# Designing a nanobody against a single-stranded DNA-binding protein

The target is a single-stranded DNA-binding protein from Comamonadaceae.

Target sequence: MIDALISGRIRGAVTVRTSKNGKPFAAWRIATTDKNGDGVLCSCIAFSTTAIDAVQRLSDGDSLAVSGEAAINAWQGNDGLQRQGLDVLAHAVLTAYHLGRKRKGSEPPQDDREGGAT

Starting nanobody, numbered sequentially along its chain: DVQLVESGGGLVQPGGSLRLSCAASGRTSSIILMGWFRQAPGKAREFVVAISRGGVTYDAVSLEGRFTISRDNAKNTVYLQINSLRPEDTAVYYCASISFRRFDAETIETLFDYWGQGTLVTVSS

A model of the two together, with the target as the first chain:
């Protein structure tokens, strides 16, 4: 089992699906890089209410982190080269608001931080 | 490929309990989520509950705590305990799983790649 903490930026739209008689879920992608600077695309889903609420406020290019269970997804690109990414079942989502709170030990509480572009 | 086999269905009285089992075989290391759907006669199949490999559970909002999912990772098996059975619980119960694939789904049902053949639960009125 791979447990992962992944930080990066939303790529594309965040999709939220709601069903009266089913379980709501969110789906999105994260663009990130590995330690060598190579791009990694993560395909994420979430079922928890807290994670859905956090991610649905985000748009393309917004920063986030996720924690969850991951698997390697591999495919062959149009150029014949092997491509790799991650499929992630996200249990928690940390947004720019959450990241700021974790780093705010020296920041005044009257937050004018306008990173919440919708 | 993944194969899912349900067992444990049957006829029970209202207020009774059943334990359903779902054994997974094949490429089970690719499974990230296993769960249960049900389909009552003449109705659409609906999500019941799911559990991740790490043991995190996701329930449908209408279950009222009567359904408990658990898993045995060594056996690649999930269990559904159904308590306080009601006539409305009469349905075919399907085990289903999500493997590591792209998540281009429109509904929760379409997220699930592999399906068992179902086990019938009948609650007498």
């Amino acid at each position: 089992m791979i447990d992962a903490l992944i930080s990066g930026r939303i790529r594309g739209a965040v999709t939220v699906r709601t069903s009266k008689n089913g379980k709501p879920f969110a789906a999105w992608r994260i663009a990130t890089t590995d330690k060598n600077g190579d791009g990694v695309l993560c395909s994420c889903i979430a079922f928890s209410t807290t994670a859905i609420d956090a991610v649905q406020r985000l748009s393309d290019g917004d920063s986030l982190a996720v924690s969850g269970e991951a698997a390697i997804n591999a495919w062959q690109g149009n150029d014949g080269l092997q491509r790799q990414g991650l499929d992630v079942l996200a249990h928690a989502v940390l947004t720019a608001y959450h990241l700021g709170r974790k780093r705010k030990g020296s920041e005044p509480p009257q937050d004018d931080r306008e990173g919440g572009a919708t | 490929d993944v194969q899912l086999v349900e067992s444990g269905g049957g006829l029970v009285q209202p207020g009774g309990s059943l334990r359903l089992s779902c054994a997974a075989s094949g490429r089970t290391s690719s499974i990230i989520l296993m769960g249960w759907f049900r389909q009552a006669p003449g109705k659409a199949r609906e999500f019941v509950v799911a559990i991740s490999r790490g043991g995190v559970t996701y329930d449908a909002v209408s279950l009222e705590g009567r359904f408990t999912i658990s898993r045995d990772n060594a056996k690649n098996t999930v269990y559904l305990q159904i308590n306080s059975l009601r006539p409305e619980d009469t349905a075919v119960y399907y085990c289903a799983s999500i493997s590591f694939r792209r998540f281009d789904a429109e509904t929760i049902e379409t997220l699930f790649d592999y399906w068992g053949q179902g086990t019938l639960v009948t609650v007498s009125s």

All structures and binding changes here are computational predictions, not experimental observations.

## The CDR3 loop

What comes of changing I to L at position 98, where the binder's isoleucine has no lasting contact with the target?

The mutant is a better predicted binder and becomes the current lead. L98 only grazes target F47, but the binder's framework now reaches target N21, including through a backbone hydrogen bond, and binder I108 trades target F25 for G22. Leucine's different branching may let the surrounding surface settle more closely.

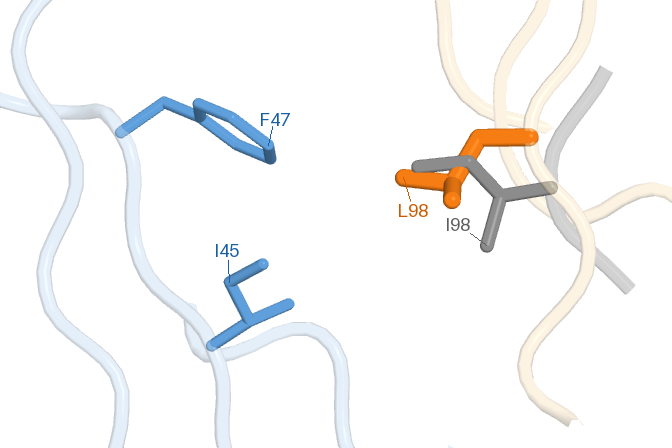
I to L at position 98 near target I45 and F47, with the old side chain gray, the new one orange and target residues blue. These views use one predicted model apiece and draw its polar contacts as dashes; the description keeps to bonds found in a majority of the models.

Binder T107 brushes target S19 and F25. What does T to N at position 107 do?

Predicted binding is about the same, so the lead stays. N107 just reaches F25, suggesting that this polar side chain contributes little.

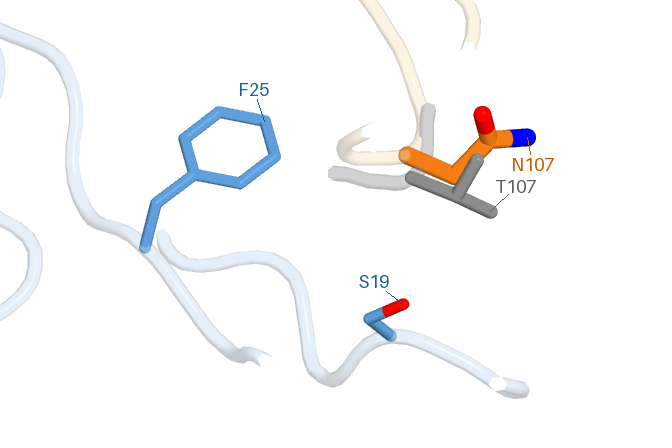
T to N at position 107, with target S19 and F25.

## CDR2 at target E69

Binder S52 hydrogen-bonds to target E69. How does S to R at position 52 fare?

This mutant is a far poorer predicted binder and is dropped. The model cannot place it on the target with confidence. Arginine can pair with glutamate, but it is probably too long for a spot where serine already reaches E69.

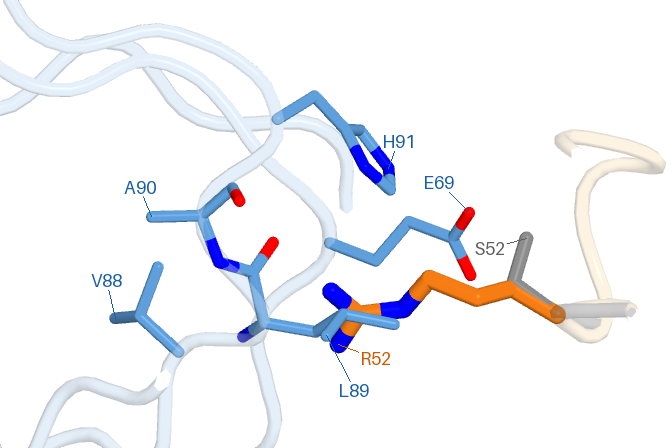
S to R at position 52, laid onto the earlier design's pose, with target E69, L89 and H91.

And S to K at position 52, replacing the same hydrogen-bonding serine?

Again the result is a far poorer predicted binder with no reliable placement, and the serine stays. Lysine is slimmer than arginine but still long, so the likely lesson is that opposite charges cannot make up for a lack of room.

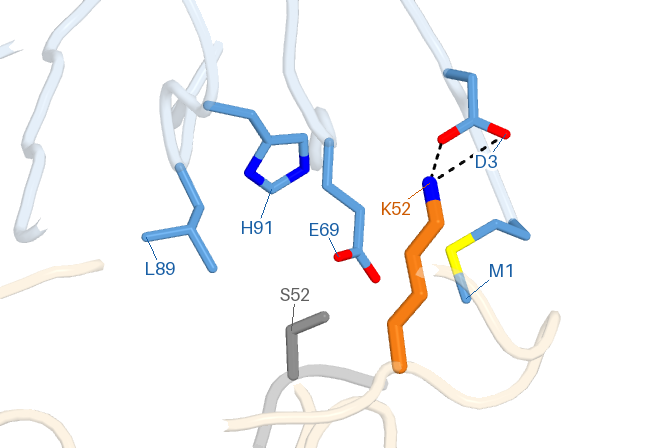
S to K at position 52, with target M1, D3, E69, L89 and H91.

## CDR3 and the target's R17 to F25 stretch

Binder I108 rests against target G22, K23 and F47. What follows from I to W at position 108?

The mutant is a poorer predicted binder and is set aside. W108 lies against target S19 and F25 instead, and the backbone hydrogen bond from binder F47 to target N21 disappears. The large ring seems unable to sit where isoleucine does and may disturb the target loop.

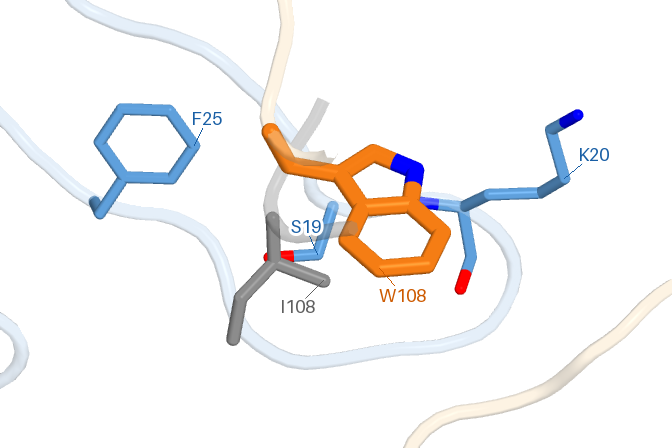
I to W at position 108, with the old binder laid onto the new pose and target S19, K20 and F25 drawn.

Binder D104 makes no persistent contact with the target. What is the effect of D to N at position 104?

It gives a better predicted binder, which becomes the current lead. N104 does not engage the target either, and binder E46 loses touch with target N21, so the contacts do not explain the gain. Removing a negative charge might help CDR3 hold its shape.

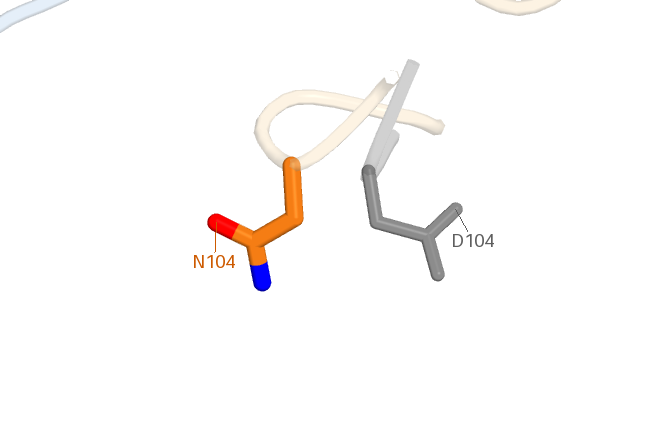
D to N at position 104, with no target residue close enough to be drawn.

The backbone of binder A105 hydrogen-bonds to target R17. What happens with A to G at position 105?

A poorer predicted binder results, and alanine stays. The bond to R17 is lost, as are the contacts of binder I32 with target L89 and of binder F100 with target S43 and C44. Glycine's flexibility probably loosens the loop, showing how a side chain can matter even when the backbone makes the bond.

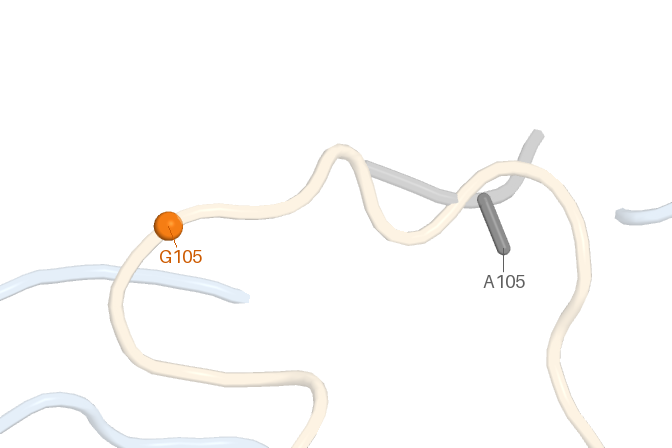
A to G at position 105, with the old binder laid onto the new pose and no target residue near enough to show.

## CDR2 and CDR3 along the target's strands

Binder V56 leans on target H91. How does V to I at position 56 compare?

The mutant is an equally good predicted binder and is not adopted. I56 keeps the H91 contact, while binder Y58 gains target L89 and binder L98 loses target F47. Either branched hydrophobic residue appears to serve.

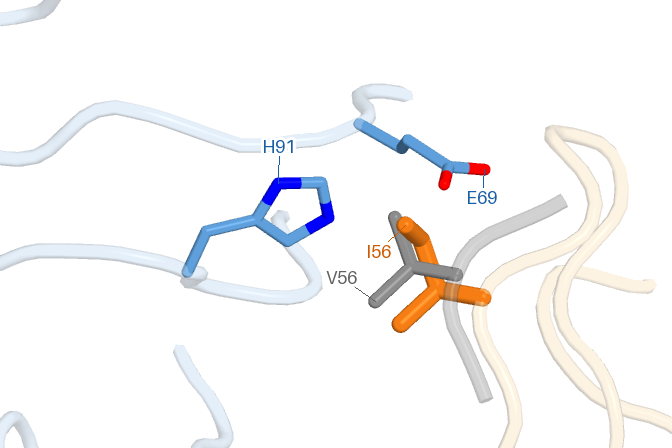
V to I at position 56, with target E69 and H91.

What about D to S at position 59, where the binder's aspartate only skims target K23?

Predicted binding hardly moves, and the lead is unchanged. S59 skims K23 too, so the aspartate's charge apparently adds little despite the nearby lysine.

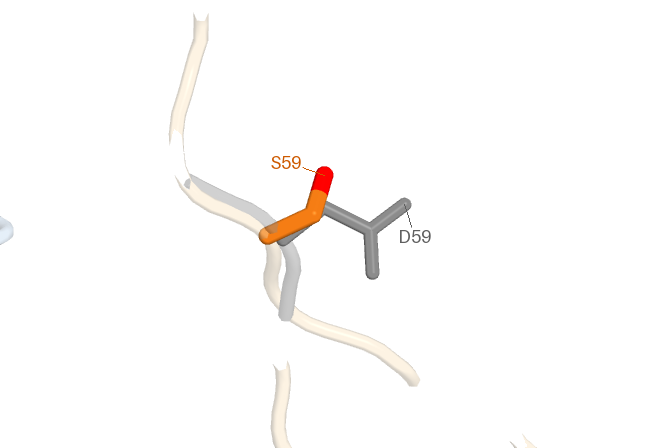
D to S at position 59, with no target residue within drawing range.

Binder F103 covers target A27, W28, R29, S43, C44 and I45. What does F to R at position 103 bring?

The mutant is neither a better nor a poorer predicted binder, so it is not kept. R103 gives up that patch for a salt bridge with target D87, and neighboring contacts rearrange. The charge pair may offset the lost packing, or the ring may contribute less than its footprint suggests.

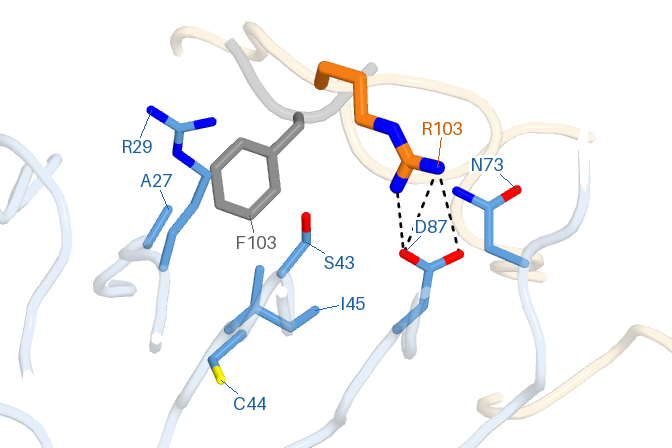
F to R at position 103, with target A27, R29, S43, I45 and D87.

Binder D59 still has only its faint contact with target K23. How does D to M at position 59 turn out?

This is a comparable predicted binder, and aspartate remains. M59 also just grazes K23, and contact shifts elsewhere, including binder Y58 gaining target S48 and H91, bring no net benefit. Acidic, small polar and hydrophobic side chains all seem acceptable here.

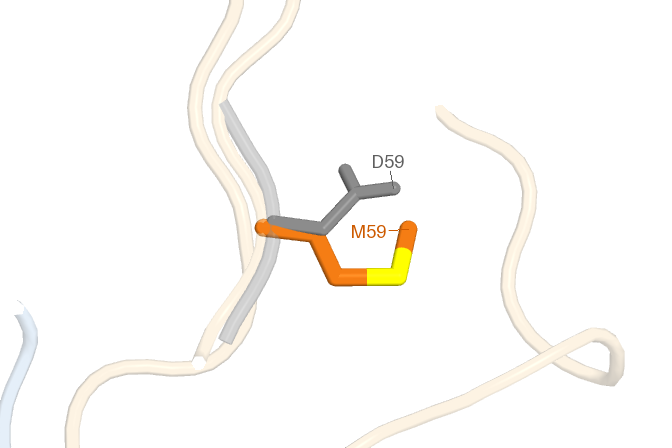
D to M at position 59, with no target residue close enough to appear.

## The CDR loops around target E69, D87 and L89

What happens when one mutant combines I to A at position 32, R to G at position 53, F to Y at position 100 and R to G at position 101? Beforehand, binder I32 touches target A70 and L89, and binder R53 touches target M1 and bonds to E69 through its backbone. Binder F100 lies against target S43, C44, I45, D87 and V88, while binder R101 has no stable contact.

The combination is a better predicted binder, and all four mutations enter the current lead. A32 only brushes L89, G53 keeps the backbone bond to E69, Y100 sits against A70, A71 and D87, and the G101 backbone hydrogen-bonds to D87. Binder L33 also gains target L89, and binder Y58 gains target S48 and H91. Trimming bulky side chains may let the loops fit more snugly, but no single mutation can be credited.

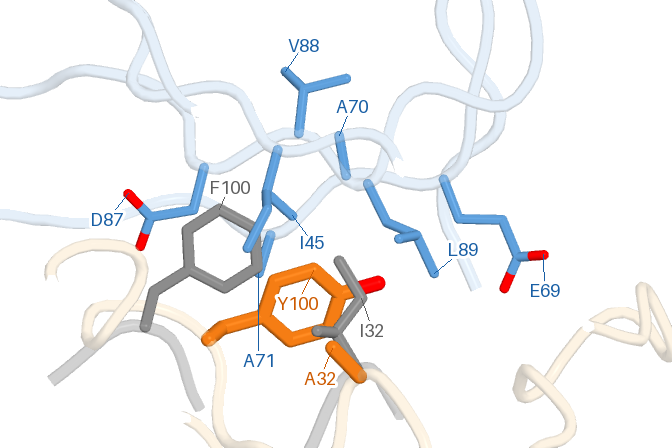
F to Y at position 100 and I to A at position 32, with target E69, A70, A71, D87 and L89.

Binder T107 now lightly touches target F25. What comes of T to S at position 107?

The mutant is a similar predicted binder and is not carried forward. S107 keeps the light touch. As with asparagine, the position seems indifferent to a modest polar swap.

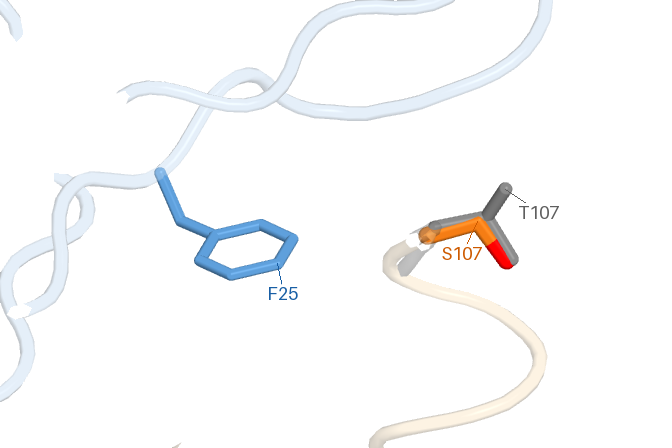
T to S at position 107, with target F25.

Binder Y100 lies against target A70, A71 and D87. How does Y to R at position 100 perform?

It makes a poorer predicted binder, so tyrosine stays. R100 keeps A71 and hydrogen-bonds to the backbone of target I72, but forms no salt bridge with D87. Binder G53 loses its bond to target E69, and binder Y58 loses packing with target S48 and H91. A flat ring probably seats the loops better than a flexible charged chain.

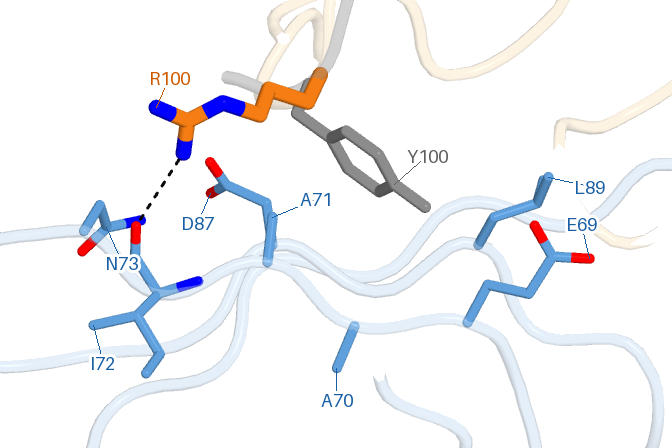
Y to R at position 100, with target A70, A71, I72 and D87.

What results from combining S to Y at position 52, G to S at position 54, V to M at position 56 and L to Y at position 98? In the lead, binder S52 and the G54 backbone hydrogen-bond to target E69, binder V56 touches target H91, and binder L98 touches target F47.

The mutant is a far poorer predicted binder, and none of its mutations is kept. Y52 presses against E69, L89 and H91 without serine's hydrogen bond, S54 bonds to E69 through backbone and side chain, M56 stays on H91, and Y98 meets target I45. The binder shifts on the target, and its Y58 loses the hydrogen bond to H91. Bulk at position 52 is a plausible cause, given arginine and lysine there, but this mutant cannot isolate it.

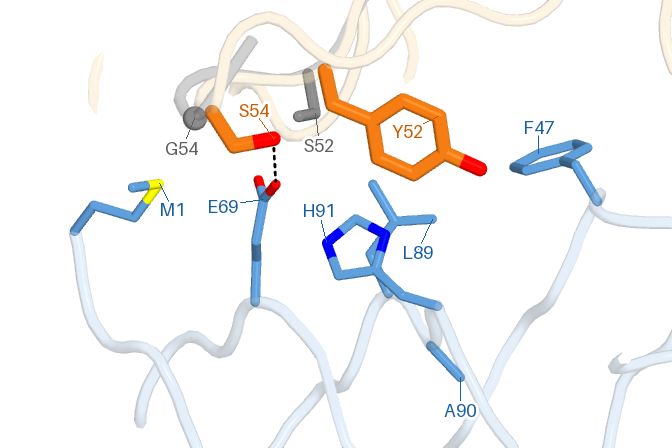
S to Y at position 52 and G to S at position 54, with target E69, L89 and H91.

What does S to G at position 52 do, removing the binder side chain that hydrogen-bonds to target E69?

The result is a poorer predicted binder, and serine is retained. G52 scarcely reaches E69, and binder Y58 loses target S48 and H91, including its hydrogen bond. Small size alone appears insufficient, as serine's hydroxyl likely helps anchor CDR2.

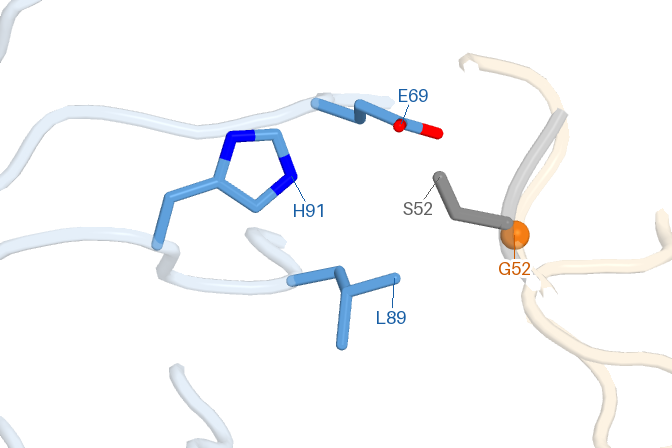
S to G at position 52, with target E69, L89 and H91.

How about Y to T at position 100, replacing the binder ring that spans target A70, A71 and D87?

This mutant is a poorer predicted binder and is discarded. T100 reaches only A71, binder L33 loses target L89, and binder Y58 loses packing with target S48 and H91. Together with the arginine result, this suggests that the site suits a broad aromatic side chain.

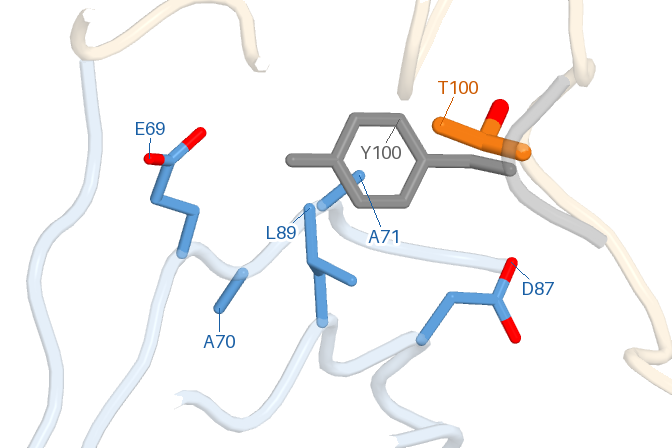
Y to T at position 100, with target A70, A71 and D87.

Binder F103 now contacts target S43, C44, I45, D87 and V88. What follows from F to T at position 103?

The mutant is a better predicted binder and becomes the current lead. T103 nestles against target A27 and I45, although binder G101 loses its bond to target D87 and binder I108 loses target F25. The contacts alone do not account for the gain. A compact residue may fit these strands more easily than phenylalanine or arginine.

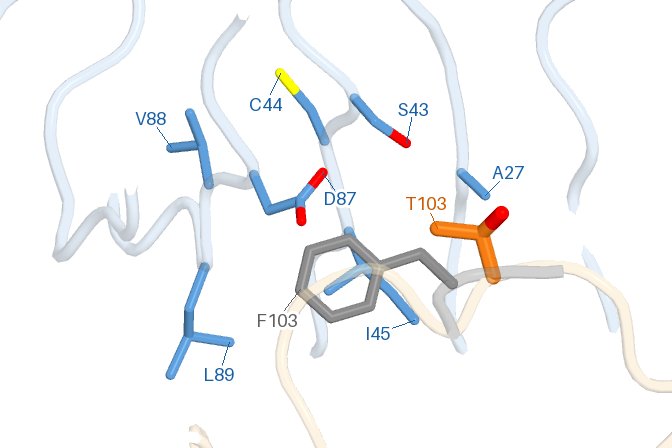
F to T at position 103, with target A27, S43, I45 and D87.

## The whole interface

This last lead is the best design overall and a far better predicted binder than the starting nanobody, with a confidently modelled interface. It carries A32, G53, L98, Y100, G101, T103 and N104.

Final sequence: DVQLVESGGGLVQPGGSLRLSCAASGRTSSIALMGWFRQAPGKAREFVVAISGGGVTYDAVSLEGRFTISRDNAKNTVYLQINSLRPEDTAVYYCASLSYGRTNAETIETLFDYWGQGTLVTVSS

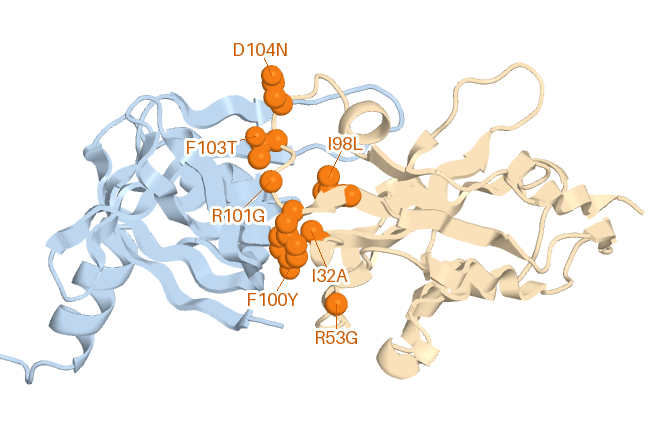
The final complex, with the target pale blue, the binder pale orange and the side chains that differ from the start as orange spheres.

The predictions favor a binder that holds target E69 with a small hydroxyl side chain at position 52, supported by backbone bonds from positions 53 and 54. Beside these, binder Y58 hydrogen-bonds to target H91, and either valine or isoleucine at position 56 can rest against it.

Around target F47, they favor aliphatic side chains: the binder's L33, L98, I108 and L111. Position 100 does best with an aromatic ring over target A70, A71 and D87, position 103 with compact threonine against target A27 and I45, and position 104 with asparagine in place of aspartate. Binder A105 and E106 hold target R17 through a backbone bond and a salt bridge, respectively. Positions 59 and 107 tolerate the substitutions tried.

The predictions disfavor long or bulky residues at position 52, glycine at 52 or 105, tryptophan at 108, and arginine or threonine at 100. Placing a positive charge near the target's acidic residues brings no predicted gain in any mutant that tries it.